The target is an AlpA family phage regulatory protein from Betaproteobacteria.

Target sequence: MTKTVHAPLKRIFLDLPAVAEVVALSESTVQELVRLGQFPLPRQTSGRRVGWLVREVEEWAESRPASTLPPPANTGAKKARRATTQPRA

Starting nanobody, numbered sequentially along the chain: EVQLVESGGGVVQPGGSLRLSCAASGFTSSISAMYWYRQAAGIERELIASIAEGGGTKYVDSVKGRFTISRDNSENTMYLQMNSLRAEDTGLYYCAALVFISSDIAEKYWGQGTLVTVSS

The predicted pose of the binder on its target:
């Protein structure tokens, strides 16, 4: 039995506040992207409630053009990856 | 009080056309996106088209070029123009709507469906 700080639980679905936080946008910006048809379709979770599947949000983020999403604040320690050899991991 | 009511279903010959409508009423917030789903017998309900409040549309490949989704935001009504209908388009067609209930909550509402039969 090992006791240490537990890793955070892996999220599978995100509600609106959580999805906004993980994509680094405000909730109202996420709502606007939904209204523009520029955000993943949510999935139904319970009753009428919906949530966003993390995998689909990640796929959306990876498919965004680099010029449409401003970099996060505090970019001074950014670790660059070279894309010239571009094999998939 | 919140209602989505589909209409326009019916029987049509292969190659024919049909226009479905979905009238939304009782919503107190704007509808951020609307959807058409289709369910054939023995198959899971599938999304076939969506339209955002801002007008962006998406379609699955099996209906692209044949079906056109549109919406009238002033009437809260969505339409599906279905052309070049095939036997495989037979099924129950459902309207759905996505709304933000509060700053933190998104919900999806469903209509009861309208039946489309393409008889050959």
């Amino acid at each position: 039995m090992t006791k240490t700080v537990h890793a955070p639980l892996k999220r599978i679905f995100l509600d609106l506040p959580a999805v906004a936080e993980v994509v680094a946008l405000s909730e109202s910006t996420v709502q606007e992207l939904v209204r523009l048809g520029q955000f993943p379709l949510p999935r139904q979770t319970s009753g009428r409630r919906v949530g966003w599947l993390v995998r689909e949000v990640e796929e959306w983020a990876e498919s965004r053009p680099a010029s449409t999403l401003p970099p996060p604040a505090n970019t001074g320690a950014k670790k660059a990856r070279r894309a010239t050899t571009q094999p998939r991991a | 009080e919140v209602q989505l009511v589909e209409s326009g279903g019916g029987v049509v010959q292969p190659g024919g056309s049909l226009r479905l409508s979905c009238a939304a009423s009782g919503f107190t917030s704007s509808i951020s996106a609307m959807y058409w789903y289709r369910q054939a017998a023995g198959i899971e309900r599938e999304l076939i088209a969506s339209i955002a409040e801002g007008g962006g549309t998406k379609y699955v490949d099996s209906v692209k070029g044949r079906f056109t989704i549109s919406r009238d935001n002033s009437e809260n009504t969505m339409y599906l123009q279905m052309n070049s209908l095939r036997a495989e388009d037979t099924g129950l067609y459902y309207c759905a709507a996505l709304v933000f209930i509060s700053s933190d909550i998104a919900e999806k509402y469903w209509g009861q469906g309208t039946l489309v039969t393409v008889s050959s």

All structures and outcomes here come from computation, not from experiment.

## Step 1: Asp104→Ser

The binder's Asp104, in CDR3, rests against target Pro17 and sits close to the like charge of target Glu27. Replacing it with serine is predicted to make no real difference, so the starting design remains the baseline. Ser104 keeps the proline contact and hydrogen bonds to Glu27, but this apparently better pairing brings no clear gain alone.

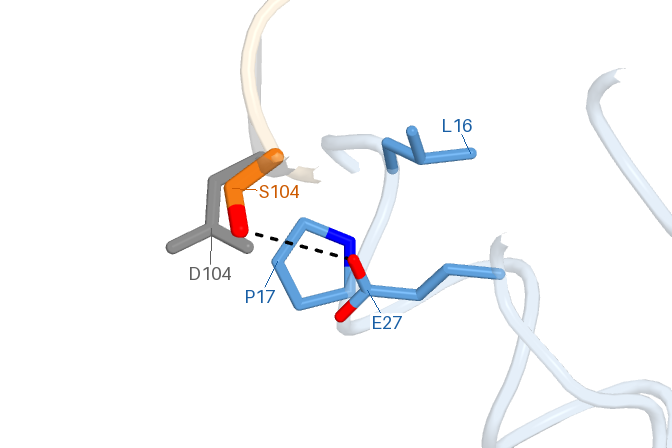
Asp104→Ser, with the old side chain in gray, the new one in orange, and target Leu16, Pro17 and Glu27 in blue. Each close-up shows one of several predicted models, with close polar atoms joined by dashes; a bond that most other predictions lack is treated as absent in the text.

## Step 2: Ser32→Asp and Lys108→Asp

In CDR1, Ser32 grazes target Val34 and Arg35. In CDR3, Lys108 lies against target Val50 and forms a backbone hydrogen bond with target Arg48. The variant is predicted to bind worse and is dropped. It has no reliable pose, though aspartate may be too short and polar to cover Val50 as lysine's hydrocarbon stem does.

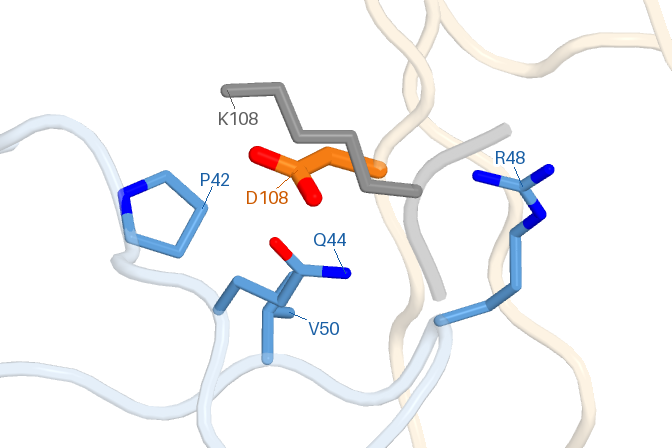
Lys108→Asp beside target Pro42, Gln44, Arg48 and Val50.

## Step 3: Ser32→Met and Lys108→Thr

The same binder positions, near target Arg35 and Val50 respectively, now take uncharged residues. This pair is predicted to be damaging too, and the baseline stands. No dependable pose emerges, but added negative charge is evidently not the only way to upset these sites.

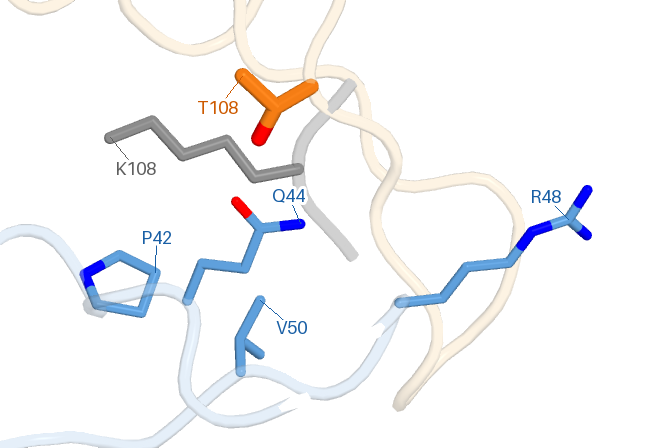
Lys108→Thr with target Pro42, Gln44, Arg48 and Val50.

## Step 4: Ser50→Gly and Ile105→Leu

Ser50 in CDR2 has marginal contact with target Leu41, while Ile105 in CDR3 leans on target Arg49. With both replacements, the nanobody is predicted to bind worse, so neither is kept. Its placement is uncertain. Glycine might loosen the strand it sits in, or leucine's different branching might fit less well.

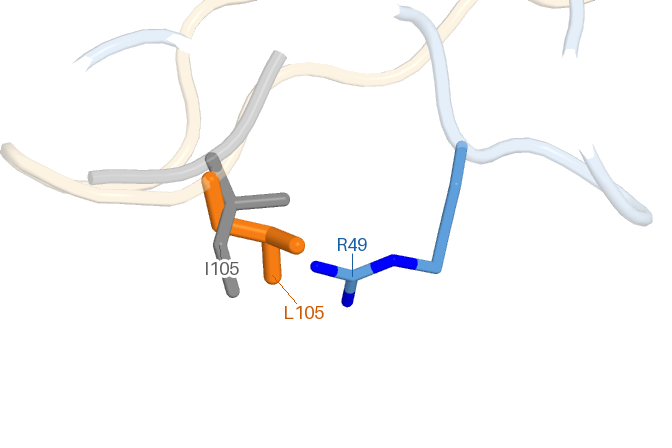
Ile105→Leu next to target Arg49.

## Step 5: Phe100→Ser and Tyr109→Glu

Both positions are in CDR3, where Phe100 nestles among target Leu16, Gln31 and Val34, and Tyr109 lies along target Arg48. The combination is predicted to be severely damaging and is discarded. There is no trustworthy pose, but removing two aromatic rings probably sacrifices much of the loop's packing.

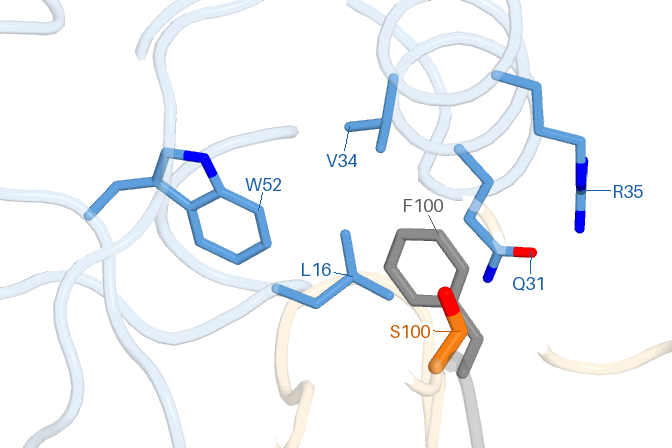
Phe100→Ser laid onto the baseline's pose, with target Leu16, Gln31, Val34, Arg35 and Trp52.

## Step 6: Phe100→Tyr and Ser103→Met

The binder's Phe100 covers the target's Leu16 and Val34 patch, and nearby Ser103 in CDR3 just brushes target Leu16, Glu27 and Gln31. This variant is predicted to bind worse and is set aside. Without a settled pose, the cause is open: a hydroxyl may suit the nonpolar patch poorly, or methionine may crowd the loop.

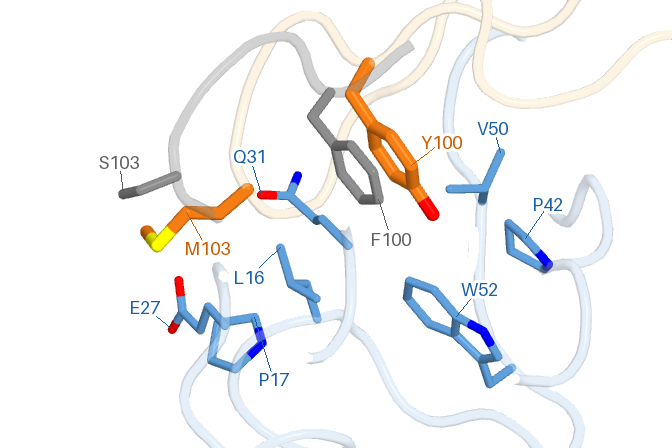
Phe100→Tyr and Ser103→Met amid target residues including Leu16, Glu27, Gln31 and Trp52.

## Step 7: Lys108→Leu

The binder's Lys108, which touches target Val50 and pairs its backbone with target Arg48, now changes alone. The replacement is predicted to be advantageous and enters the baseline.

Leu108 retains both interactions and also presses against target Gln44. Elsewhere, binder Ser32 settles against target Arg35, while the binder's framework Trp110 loses its hydrogen bond to Gln44. Leucine likely helps by offering nonpolar surface to Val50 and removing a positive charge near Arg48.

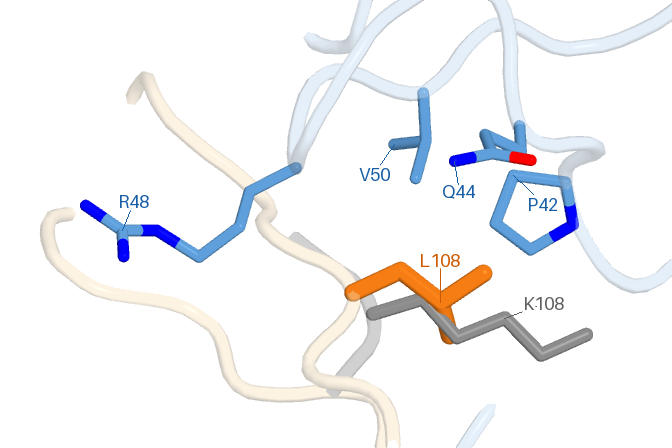
Lys108→Leu among target Pro42, Gln44, Arg48 and Val50.

## Step 8: Gly56→Asn, Asp104→Ser and Leu108→Gln

Gly56 in CDR2 has no consistent partner. The binder's Asp104 still faces target Pro17 and Glu27, and its Leu108 meets target Gln44, Arg48 and Val50. The triple variant is predicted to bind better, and all three replacements carry forward.

Asn56 reaches target Gly37 and hydrogen bonds to its backbone, Ser104 bonds to Glu27, and Gln108 keeps the Arg48 and Val50 contacts. Target Arg35 gains a salt bridge with binder Glu53 but loses its packing with binder Ser32. Since Ser104 alone is neutral in step 1, Asn56 is a plausible contributor, though its effect is not isolated.

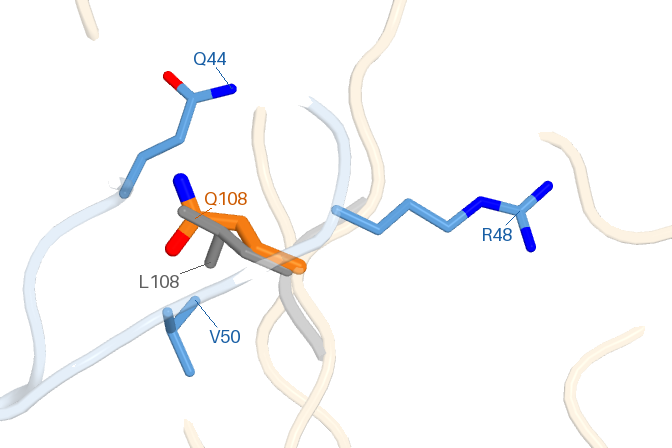
Leu108→Gln with target Gln44, Arg48 and Val50.

## Step 9: Phe100→Arg and Ser104→Arg

In the baseline's CDR3, Phe100 contacts target Leu16, Gln31 and Val34, and Ser104 hydrogen bonds to target Glu27. Two arginines here are predicted to be highly damaging, and the baseline is unchanged. No pose is reliable, but two long, positive side chains may be hard to accommodate in one loop, even with Glu27 nearby.

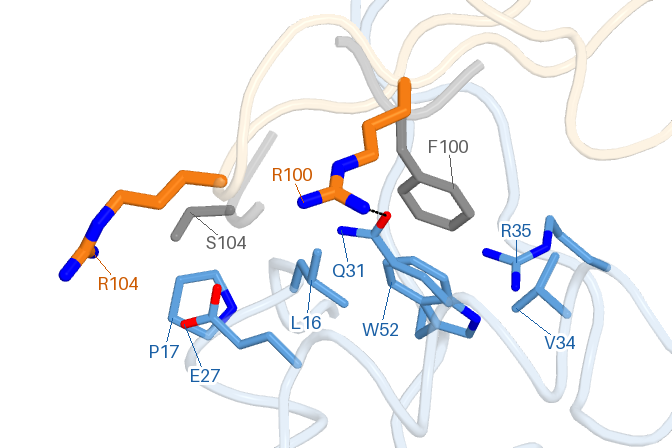
Phe100→Arg and Ser104→Arg near target Leu16, Pro17, Glu27, Gln31 and Val34.

## Step 10: Ser32→Leu and Phe100→Arg

The binder's Ser32 hydrogen bonds to target Arg35 in this baseline, and its Phe100 occupies the patch around target Val34. The pair is predicted to be tolerated, with no gain, and is not adopted.

Leu32 lies against target Gln31 and Arg35. Arg100 gives up target Leu16 and Val34 but keeps Gln31 and hydrogen bonds to target Ser28. These contacts may offset the missing ring, so Arg100 alone need not explain step 9.

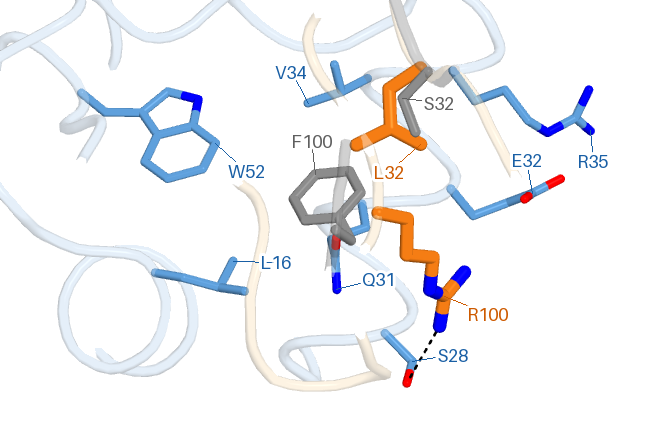
Phe100→Arg and Ser32→Leu with target residues including Ser28, Gln31, Val34 and Arg35.

## Step 11: Ser32→Glu and Ser104→Met

These two binder serines hydrogen bond to target Arg35 and Glu27, respectively. The variant is predicted to bind far worse and is rejected. Its geometry is unresolved, but both bonds may be lost to poorly fitting side chains. A possible attraction between glutamate and Arg35 does not rescue it.

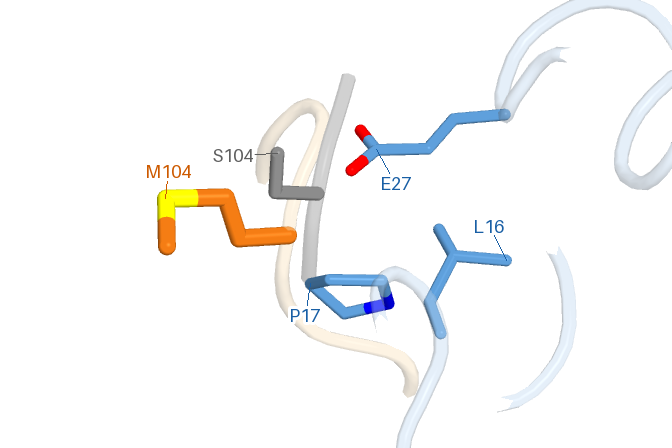
Ser104→Met beside target Leu16, Pro17 and Glu27.

## Step 12: Ser30→Gln, Phe100→Trp and Ser102→Thr

Ser30 in CDR1 skims target Arg35. In CDR3, Phe100 sits on target Leu16, Gln31 and Val34, and the backbone of Ser102 bonds to that same Gln31. Together the replacements are predicted to be very damaging, and none is retained.

Trp100 keeps the old ring's partners and adds target Trp52, and binder Ile105 meets target Arg49. However, Gln30 and Thr102 make no lasting contact, binder Ser32 loses its bond to Arg35, and binder Trp110 no longer packs against target Gln44. The larger ring may gain surface at its neighbors' expense.

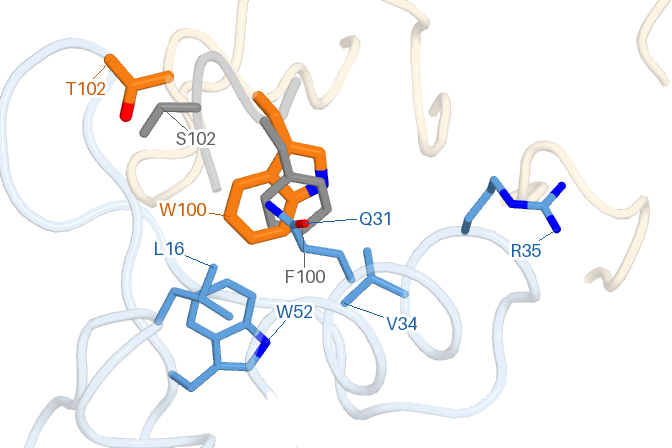
Phe100→Trp and Ser102→Thr with target Leu16, Gln31, Val34, Arg35 and Trp52.

## Step 13: Phe100→Tyr and Ser102→Tyr

This step again alters the binder's ring over target Leu16 and Val34 and the serine whose backbone holds target Gln31. The result is predicted to bind much worse, leaving the baseline in place.

Tyr100 keeps Leu16 and Gln31 but misses Val34, and Tyr102 has no stable partner. Binder Ala106 picks up target Trp52, while binder Ser32 loses its bond to target Arg35. As in step 12, the backbone bond from position 102 disappears, suggesting that this stretch depends on a precise shape.

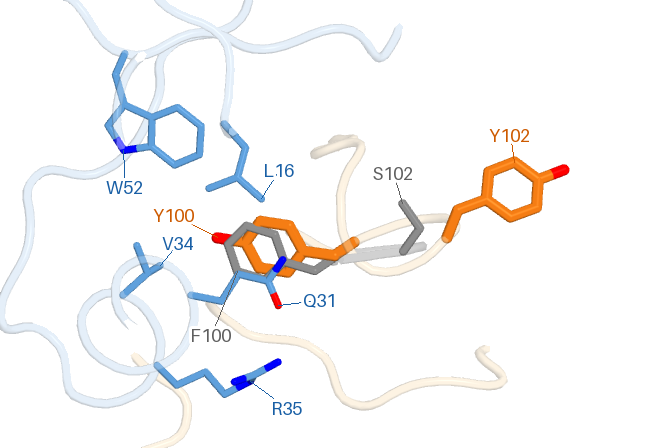
Phe100→Tyr and Ser102→Tyr with target Leu16, Gln31, Val34, Arg35 and Trp52.

## Step 14: Ala33→Val and Gly54→His

Ala33 in CDR1 scarcely reaches target Leu41, and Gly54 in CDR2 offers only a backbone hydrogen bond with target Arg35. This pair is predicted to be advantageous and joins the baseline.

Val33 now rests on Leu41. His54 preserves the backbone bond, lies against target Arg35 and Leu36, and hydrogen bonds to target Glu32. Both seem to fill unused space, although their contributions cannot be separated.

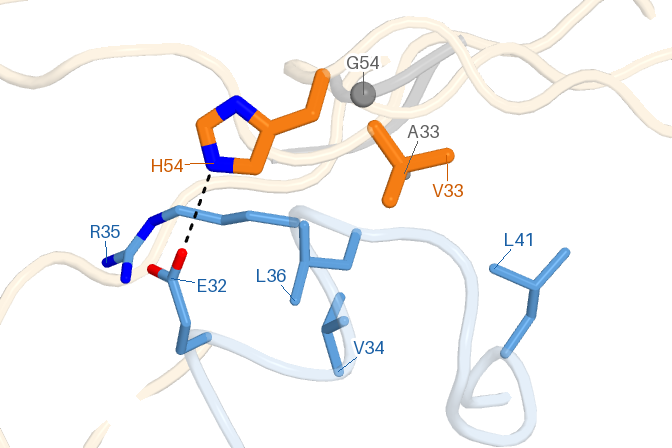
Gly54→His and Ala33→Val near target Glu32, Val34, Arg35, Leu36 and Leu41.

## Step 15: Ser103→Gly and Tyr109→Arg

The binder's Ser103 bonds to target Gln31 through its backbone, and its Tyr109 flanks target Arg48. The variant is predicted to bind about as well as the baseline, which stays.

Gly103 keeps the bond, which needs no side chain, and Arg109 still touches Arg48 despite their like charges. Binder Glu1 gains a salt bridge to Arg48, and the backbones of binder Ser29 and Ile31 bond to target Arg35. In exchange, binder Ser32 and His54 lose their hydrogen bonds to target Arg35 and Glu32, respectively, and binder Tyr35 leaves target Leu41. Gains and losses apparently cancel.

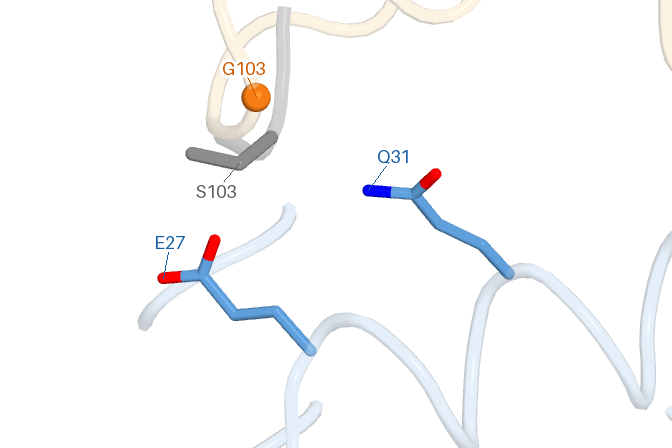
Ser103→Gly beside target Glu27 and Gln31.

## Step 16: Val33→Ile and His54→Gly

The binder's Val33 touches target Leu41, and its His54 engages target Glu32, Arg35 and Leu36. These replacements are predicted to be tolerated but bring no improvement, so they are not kept. Gly54 retains only the backbone bond, and binder Ser32 loses its bond to Arg35. Ile33 reaches target Val34 as well as Leu41, which may compensate.

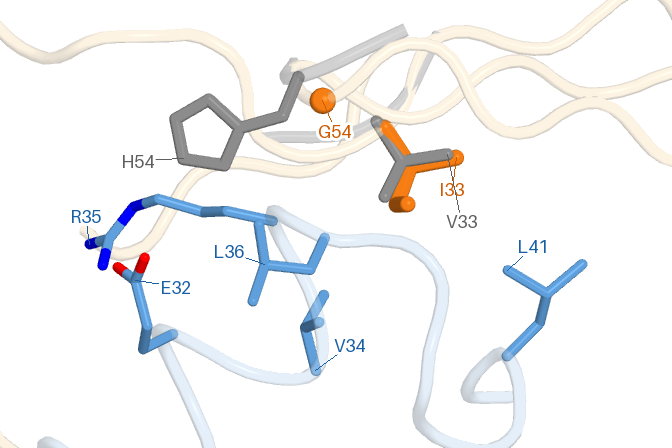
His54→Gly and Val33→Ile near target Glu32, Val34, Arg35, Leu36 and Leu41.

## Step 17: Ile105→Arg

In this baseline, the binder's Ile105 makes only glancing contact with target Leu16. Arginine is predicted to be neutral and is not carried forward. It lies near the like charge of target Arg49, while binder Lys58 gains a hydrogen bond to the backbone of target Gly37. The arginine may be exposed enough for solvent to soften the repulsion.

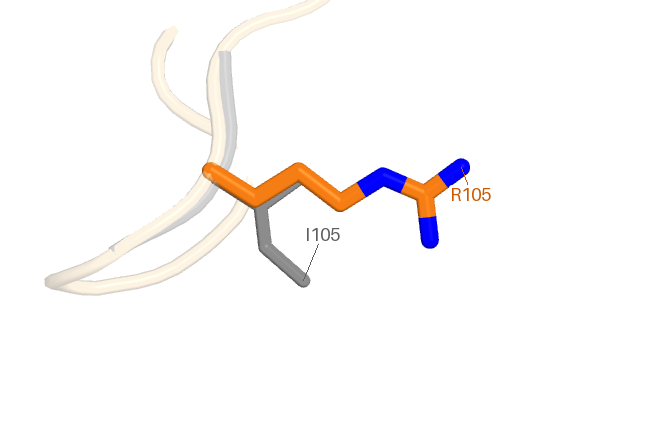
Ile105→Arg, with no target residue close enough to be drawn.

## The best design and what the target wants

The best design comes from step 14 and is predicted to bind far better than the start. It carries Ala33→Val, Gly54→His, Gly56→Asn, Asp104→Ser and Lys108→Gln.

Final sequence: EVQLVESGGGVVQPGGSLRLSCAASGFTSSISVMYWYRQAAGIERELIASIAEHGNTKYVDSVKGRFTISRDNSENTMYLQMNSLRAEDTGLYYCAALVFISSSIAEQYWGQGTLVTVSS

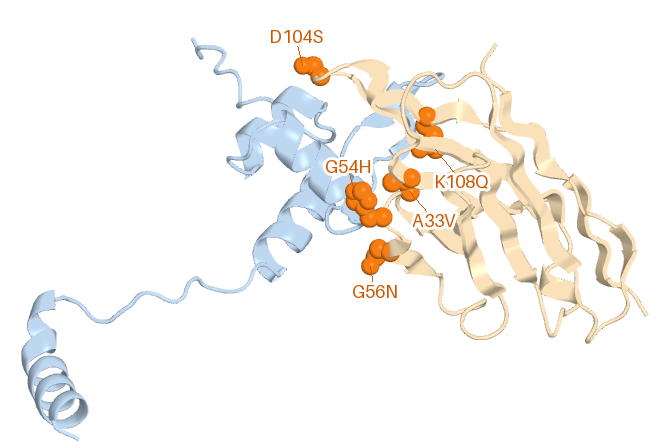
The final complex, with the target in pale blue, the binder in pale orange and side chains that differ from the start as orange spheres.

In CDR3, the predictions favor Phe100 over target Leu16, Gln31 and Val34, followed by small residues at binder positions 102 to 104 that hydrogen bond to target Gln31 and Glu27. Binder Leu98 covers target Pro42 and Val50, binder residues 107 to 109 hold target Arg48, and framework Trp110 meets target Gln44. Binder position 108 suits a fairly long, uncharged side chain such as leucine or glutamine.

In the other loops, the predictions favor a branched nonpolar residue at 33, joining binder Tyr35 on target Leu41. They also favor binder Ser32, Glu53 and His54 around target Arg35, with binder Asn56 reaching target Gly37. Binder positions 105 and 109 appear more forgiving.

The predictions argue against enlarging binder positions 100 and 102 together. They also disfavor combinations with acidic residues at 32, long side chains at 104 or short polar ones at 108. Each of these warnings comes from replacements made together, so none assigns the damage to one residue.